Designing a minibinder against a gp18 domain from Halobacteriales

The target was a protein from Halobacteriales, annotated as containing a cyanophage baseplate Pam3 plug gp18 domain. The sequence used may represent just one domain of it.

Target sequence: MTVETIPIPTEKAKRKEPIRLETTELDAWPGHRFEIRFDWNGQLDRWVLRLTHVETGREFVRAPACLMREYALDPYVTFVLFDPANQAERVTPENLGDGVELGVFPGPGGGS

The starting binder was an 86-residue helical miniprotein: MEEFKEEFIRLWKELLKSKGEEAKRIKLEMHILKMRALRQMGKEEARELKKKASEFFKAANDYQEDRKLSIEEADRLFEEFLKALD

Folding the sequences together gives this model.
Amino acid sequence: MTVETIPIPTEKAKRKEPIRLETTELDAWPGHRFEIRFDWNGQLDRWVLRLTHVETGREFVRAPACLMREYALDPYVTFVLFDPANQAERVTPENLGDGVELGVFPGPGGGS
Amino acid sequence: MEEFKEEFIRLWKELLKSKGEEAKRIKLEMHILKMRALRQMGKEEARELKKKASEFFKAANDYQEDRKLSIEEADRLFEEFLKALD
Repeated sequence: MTVETIPIPTEKAKRKEPIRLETTELDAWPGHRFEIRFDWNGQLDRWVLRLTHVETGREFVRAPACLMREYALDPYVTFVLFDPANQAERVTPENLGDGVELGVFPGPGGGS
Repeated sequence: MEEFKEEFIRLWKELLKSKGEEAKRIKLEMHILKMRALRQMGKEEARELKKKASEFFKAANDYQEDRKLSIEEADRLFEEFLKALD
């Protein structure tokens, strides 16, 4: 299975600042780009994750950022937030990008 | 569950040979495989697997990053994790 991790700017996360990333040259789905946004919602005390396929402009995901939840952008890719050390219980400003990582792997339509 | 066990064994062997970003990618594969195994289990079996997986992943990280844990202890926890797939 082709998997990759995407670096997240830890200083912006700690400051609860909006994070916007755009993928480049994913092995999981070559030739396509995805915009990744994290916005802190102080009322919910949570990050909100937004995932957009750049070429079509389609937003596939707008949901609370949870550990070990598959965020599918079918047929392209799936994103997941995980803690390789398995110590975190939730995604926080303190651990996003620093302990909690963003992974991506091929969606069901892309591997064959 | 035998197919999951075989793949976890392969991934553990590869993880022990790896470091840095490669190790992180292998850990991600193992976490994905764990999620898929959990979807095929009842609630009580899933609870036990989650517990053993948590102990194993912490031990694997402690061994690889700082050798805070022996390879023998990491292997022991891996075997306990595999048994939870039964």

The site combined the target's N-terminal residues, M1 to T5, with a hydrophobic patch around M68, V80, F82 and F105. Acidic E70 and E101 bordered it, as did a loop from D83 to E89. The binder met this surface mainly with helix 2, while helix 3 reached the loop.

All structures and binding changes here were computed, not measured, with each outcome reflecting how a structure prediction model rated the interface. Every variant made several changes to the working design, the best one so far, and was compared with it.

The first variant combined R25K, I26V and M35R in helix 2, and predicted binding was reduced. M35 had rested against the target's M68, E70 and V80. Arginine gave up V80 but formed a salt bridge with E70 and a hydrogen bond to the M68 backbone. Position 25 still met target V3, and position 26 stayed off the interface. New polar bonds evidently did not guarantee a gain, and the starting design was retained.

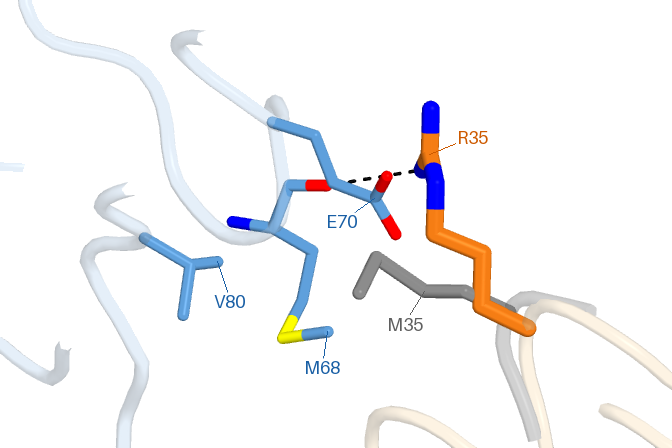
M35R beside target M68, E70 and V80, with the old side chain gray, the new one orange and target residues blue. These views use one predicted model apiece and draw its polar contacts as dashes; the text goes by what most predictions agree on, which may be fewer bonds.

With R25E, H31Q and E65K, predicted affinity fell. Glutamine at 31, in helix 2, hydrogen-bonded to the backbone of target D83 and P84 but lost the histidine's contact with F82. E25 still touched target V3, and loop position 65 had no lasting contact. Either the lost packing or the charge reversals could have mattered, and none of the changes was kept.

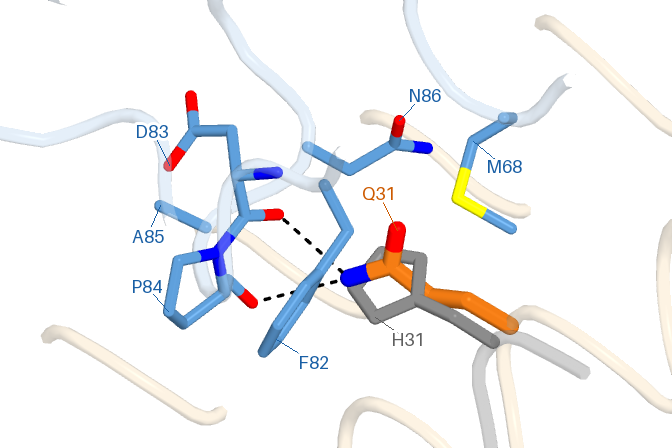
H31Q among target M68, F82, D83, P84 and N86.

M35E, S54K and R67G came next, and predicted binding was improved. In helix 3, S54 had only grazed target N86, whereas K54 formed a salt bridge with E89 and a backbone hydrogen bond to Q87. E35 kept only M68 of its former target partners, and loop position 67 lay outside the interface. A long, positive side chain reaching the acidic edge of the target's loop was a plausible source of the gain. All three changes entered the working design.

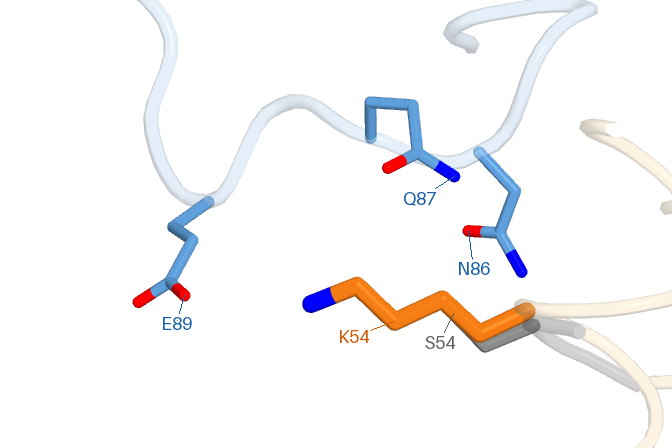
S54K near target N86, Q87 and E89.

H31Q returned, now with E45K and D75E, and predicted binding was essentially unchanged. Glutamine preserved the hydrogen bonds that histidine made in this design to the backbone of target D83 and P84, while losing packing against F82 and P84. Positions 45 and 75, in helices 3 and 4, did not engage the target. The two polar residues seemed roughly interchangeable here, and the working design stood.

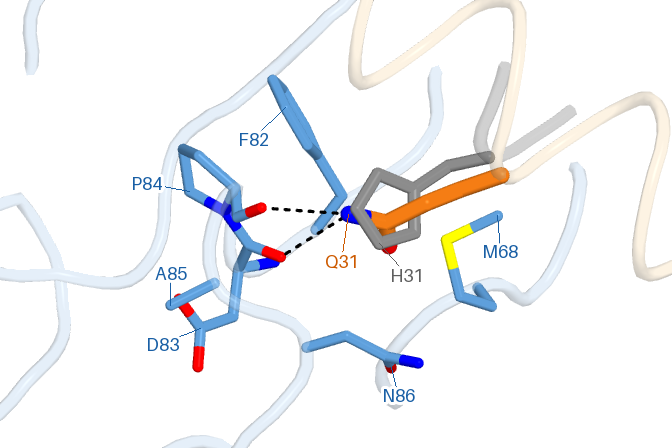
H31Q with target M68, F82 and the loop from D83 to N86.

For I32W, R36F and F57L, computed binding went down sharply. The model could not place this binder reliably, so its contacts could not be read. Previously, I32 in helix 2 had lain against target M1 and F105, R36 had brushed the same pair, and F57 in helix 3 had covered A85 and N86. Crowding by the new rings or weaker support for the loop was conceivable, but untested. The variant was dropped.

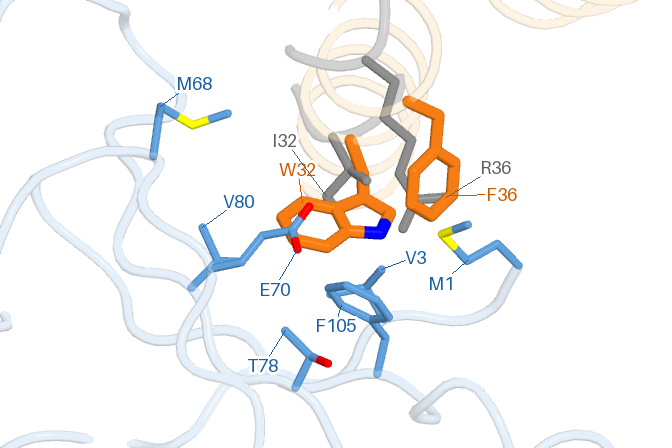
I32W and R36F near target M1, V3, V80 and F105.

A variant carrying L16I, R25S and H31L was predicted to bind better. Leucine at 31 surrendered the histidine's backbone hydrogen bonds but stayed against target M68, F82 and N86, a largely nonpolar setting likely to suit it. The small S25 hydrogen-bonded to the backbone of target V3, where arginine had only made side-by-side contact. Binder L28 also spread onto target M1, M68 and V80, while position 16, in helix 1, remained away from the site. The three changes were carried forward together.

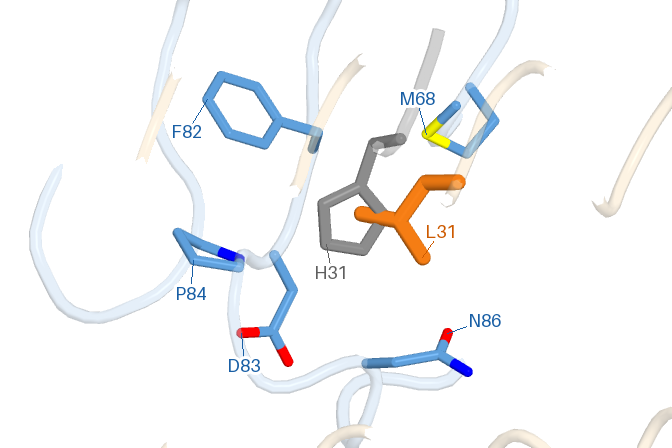
H31L beside target M68, F82, D83, P84 and N86.

Predicted affinity rose with E21N, K27A and L28Y, all in helix 2. Tyrosine kept the leucine's contacts with target M1, M68, V80 and F82, let go of V3, and added a hydrogen bond to E70. A ring tipped with a hydroxyl seemed well matched to a hydrophobic patch with an acidic rim. N21 now touched target V3, and A27 met P84 as the lysine had. This became the working design.

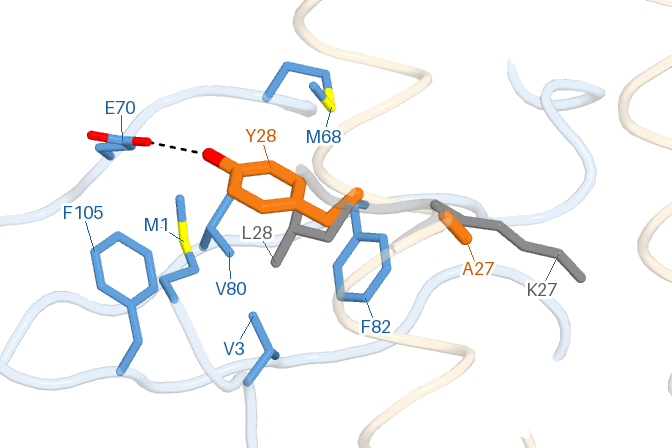
L28Y and K27A, with target M1, M68, E70, V80 and F82.

S25R, Y28L and K54S restored three starting residues, and predicted binding was greatly reduced. Position 28 lost target M1, V80 and the hydrogen bond to E70. Position 54 still bonded to target Q87 but lost the E89 salt bridge, while R25 retained the bond to the V3 backbone. The losses pointed toward the tyrosine and lysine without separating them, and the reversions were discarded.

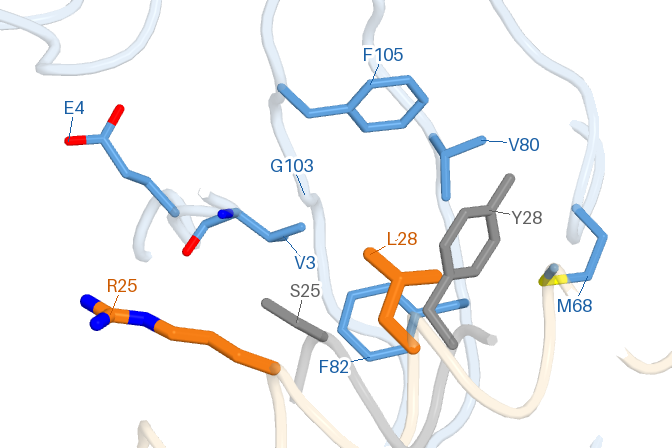
Y28L and S25R near target V3, M68, V80 and F82.

In helix 3, F57K, K58Y and N61Y were predicted to weaken binding severely. F57 had lain against target A85 and N86, and K58 had made a backbone-to-backbone hydrogen bond with A85 while touching Q87. Their replacements only skimmed A85, and position 61 moved from A85 to P84. The helix appeared to have lost its close fit to the loop, and the changes were set aside.

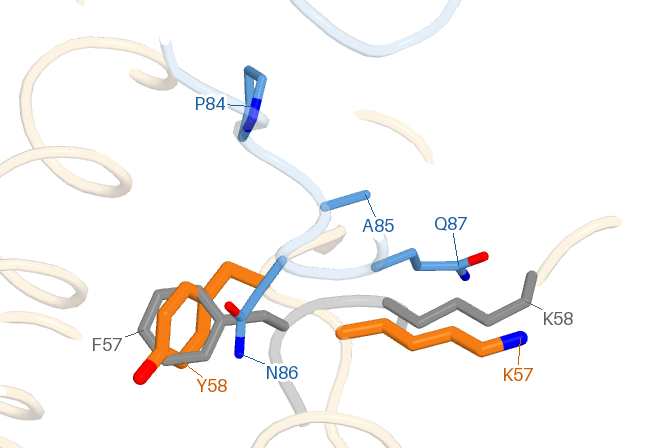
F57K and K58Y facing target P84, A85, N86 and Q87.

With E29S, L31P and K54R, predicted affinity fell steeply. The binder shifted on the target. P31 held only target F82, losing M68 and N86, and R54 lacked the salt bridge to E89. Binder K24 also lost its salt bridge to target E101, while position 29 stayed marginal. Proline may have distorted helix 2, since it interrupts helical hydrogen bonding. Nothing was carried forward.

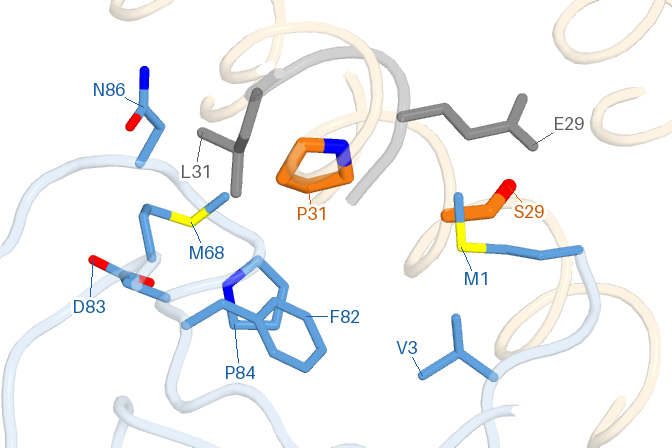
L31P and E29S near target M1, M68, F82 and N86.

After E29D, K34R and K58P, computed binding went down a long way. D29 still just reached target M1, and R34 kept the lysine's hydrogen bond to N86. P58 touched target A85 and Q87, but the backbone bond to A85 disappeared, as did the one from binder K54 to Q87. Proline, which has no amide hydrogen, probably upset this pairing of helix and loop. The working design stayed as it was.

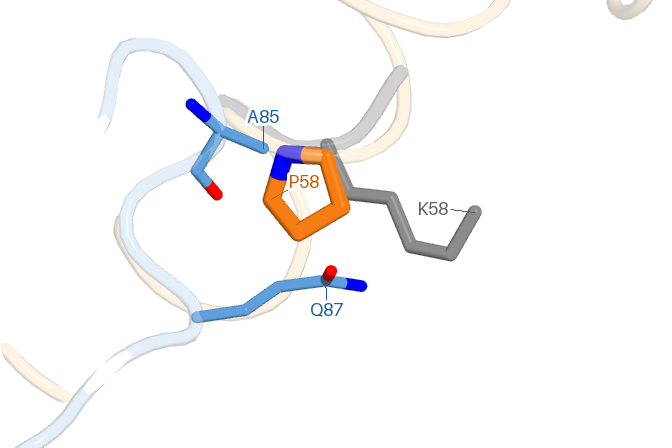
K58P beside target A85 and Q87.

The combination of S25N, A53G and N61H was predicted to bind much worse. N25 bonded to the backbone of both target M1 and V3, and positions 53 and 61 kept their contacts. Elsewhere, binder L31 lost target F82 and binder K24 lost T5. Glycine may have loosened helix 3, but the contacts did not clearly explain so large a drop. The variant was not kept.

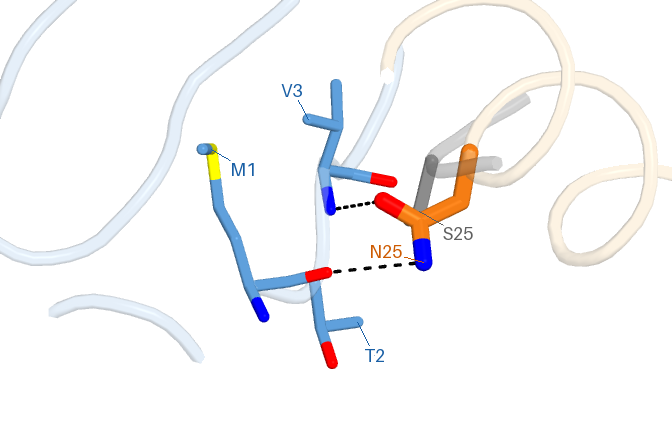
S25N next to target M1, T2 and V3.

Predicted binding was strongly reduced by A53G, K54R and F57L. None of these helix 3 positions held on to the target, so their links to A85, N86, Q87 and E89 vanished. Although arginine preserved the charge and leucine the nonpolar character, together with the glycine they apparently could not keep the helix on the loop. These changes were also left behind.

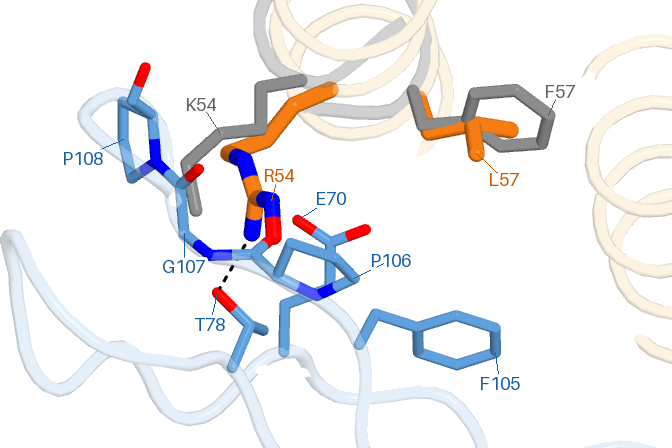
K54R and F57L, with the old binder laid onto the new pose, near target E70, T78 and F105 to P108.

N21D, L31Y and K34Y followed, and predicted affinity fell substantially. D21 traded contact with target V3 for hydrogen bonds to T5. Y31 lost target F82, and Y34 lost the hydrogen bond to N86. Two bulky rings a helical turn apart may have fitted this part of the site poorly, and the working design was retained.

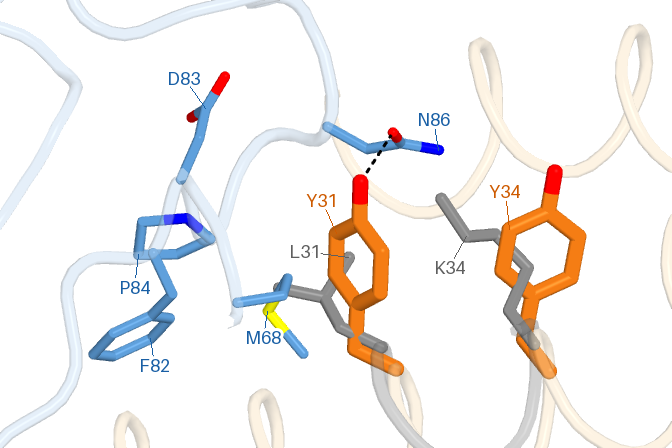
L31Y and K34Y near target M68, F82 and N86.

K24R, E29M and L31F were predicted to weaken binding markedly. R24 kept the salt bridge to target E101 but moved from T5 to P84, and M29 remained peripheral. Like tyrosine, phenylalanine at 31 touched target M68 and N86 but missed F82, suggesting that shape mattered there as well as hydrophobicity. The changes were not adopted.

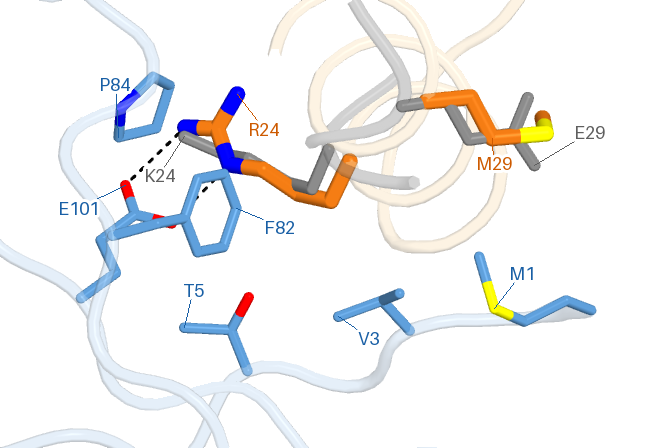
K24R and E29M, with target M1, T5, P84 and E101.

For K24R, Y28F and F57M, predicted binding was heavily reduced. Without the hydroxyl, position 28 lost its bond to target E70 and left M68, reaching V3 and F105 instead. R24 kept only its salt bridge to target E101, and M57 lost A85. The hydroxyl may have been holding the ring in place, though the other changes could share the blame. This variant was dropped.

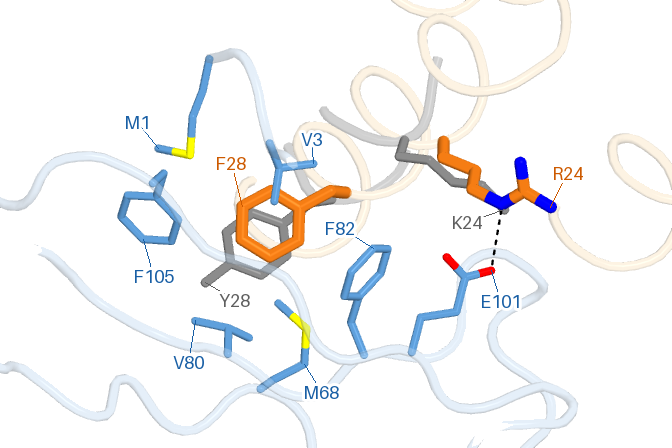
Y28F and K24R among target M1, M68, V80, F82, E101 and F105.

A variant with N21H, A27W and Y28F was predicted to bind far worse. F28 again lost target E70 and M68, and this time M1 too. H21 left the interface, while W27 reached only target P84, just as alanine had. A new salt bridge from binder R36 to target E70 apparently did not compensate, so the working design stood.

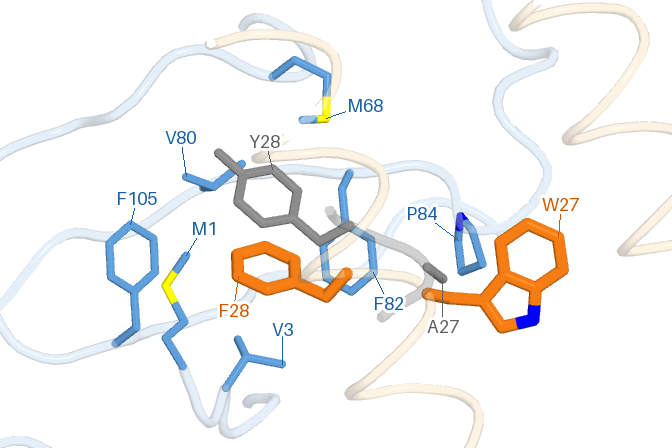
Y28F and A27W near target M68, V80, F82, P84 and F105.

With N21A, S25R and L31Q, computed binding went down considerably. A21 hardly reached target V3, and R25 moved its hydrogen bond from the V3 backbone to that of M1. Q31 bonded to the backbone of target D83 and P84 but lost F82. Glutamine had roughly matched histidine earlier, yet seemed a poor substitute for leucine. The changes were discarded.

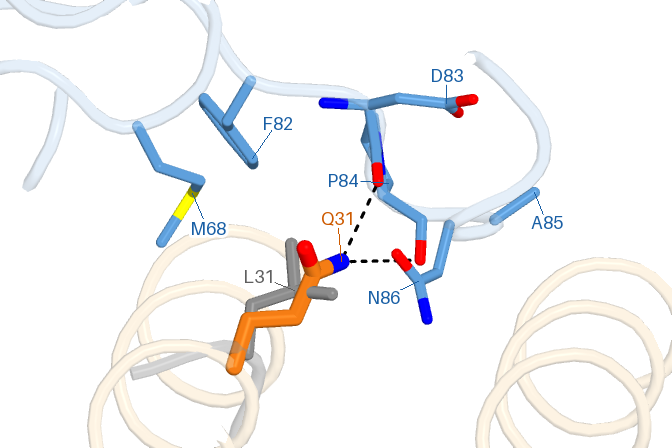
L31Q with target M68, F82, D83, P84 and N86.

The best design overall was the one completed by E21N, K27A and L28Y, which also carried L16I, R25S, H31L, M35E, S54K and R67G. It was predicted to bind far better than the start, with a confidently modelled interface.

Final sequence: MEEFKEEFIRLWKELIKSKGNEAKSIAYEMLILKERALRQMGKEEARELKKKAKEFFKAANDYQEDGKLSIEEADRLFEEFLKALD

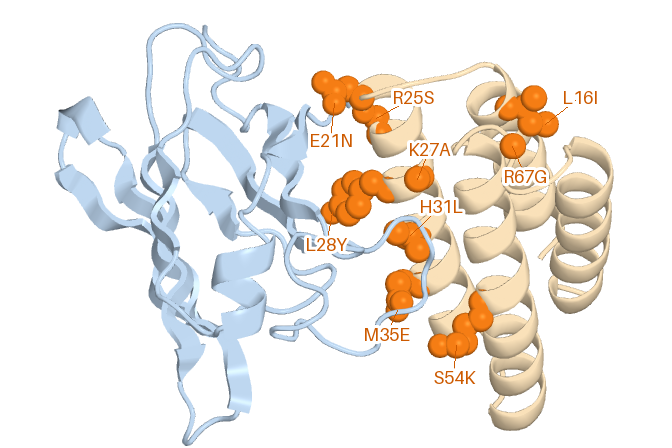
The final complex, with the target pale blue, the binder pale orange and side chains that differ from the start as orange spheres.

No change was tested alone, so the preferences are inferences from combinations. In helix 2, the predictions favored tyrosine at 28, covering the target's hydrophobic patch and bonding to E70, and leucine at 31, against target M68 and F82. Around these, they favored a small serine at 25 bonded to the target's V3 backbone, asparagine at 21 beside V3, and lysines at 24 and 34 for target E101 and N86. Alanine sufficed at 27.

In helix 3, the predictions favored a close fit to the target's loop: lysine at 54 for E89, phenylalanine at 57 over A85 and N86, a backbone at 58 able to bond with A85, and asparagine at 61 alongside it. They disfavored variants with proline or glycine in the contacting helices, phenylalanine or tyrosine at 31, or no hydroxyl at 28, and those that swapped the interface lysines for arginine.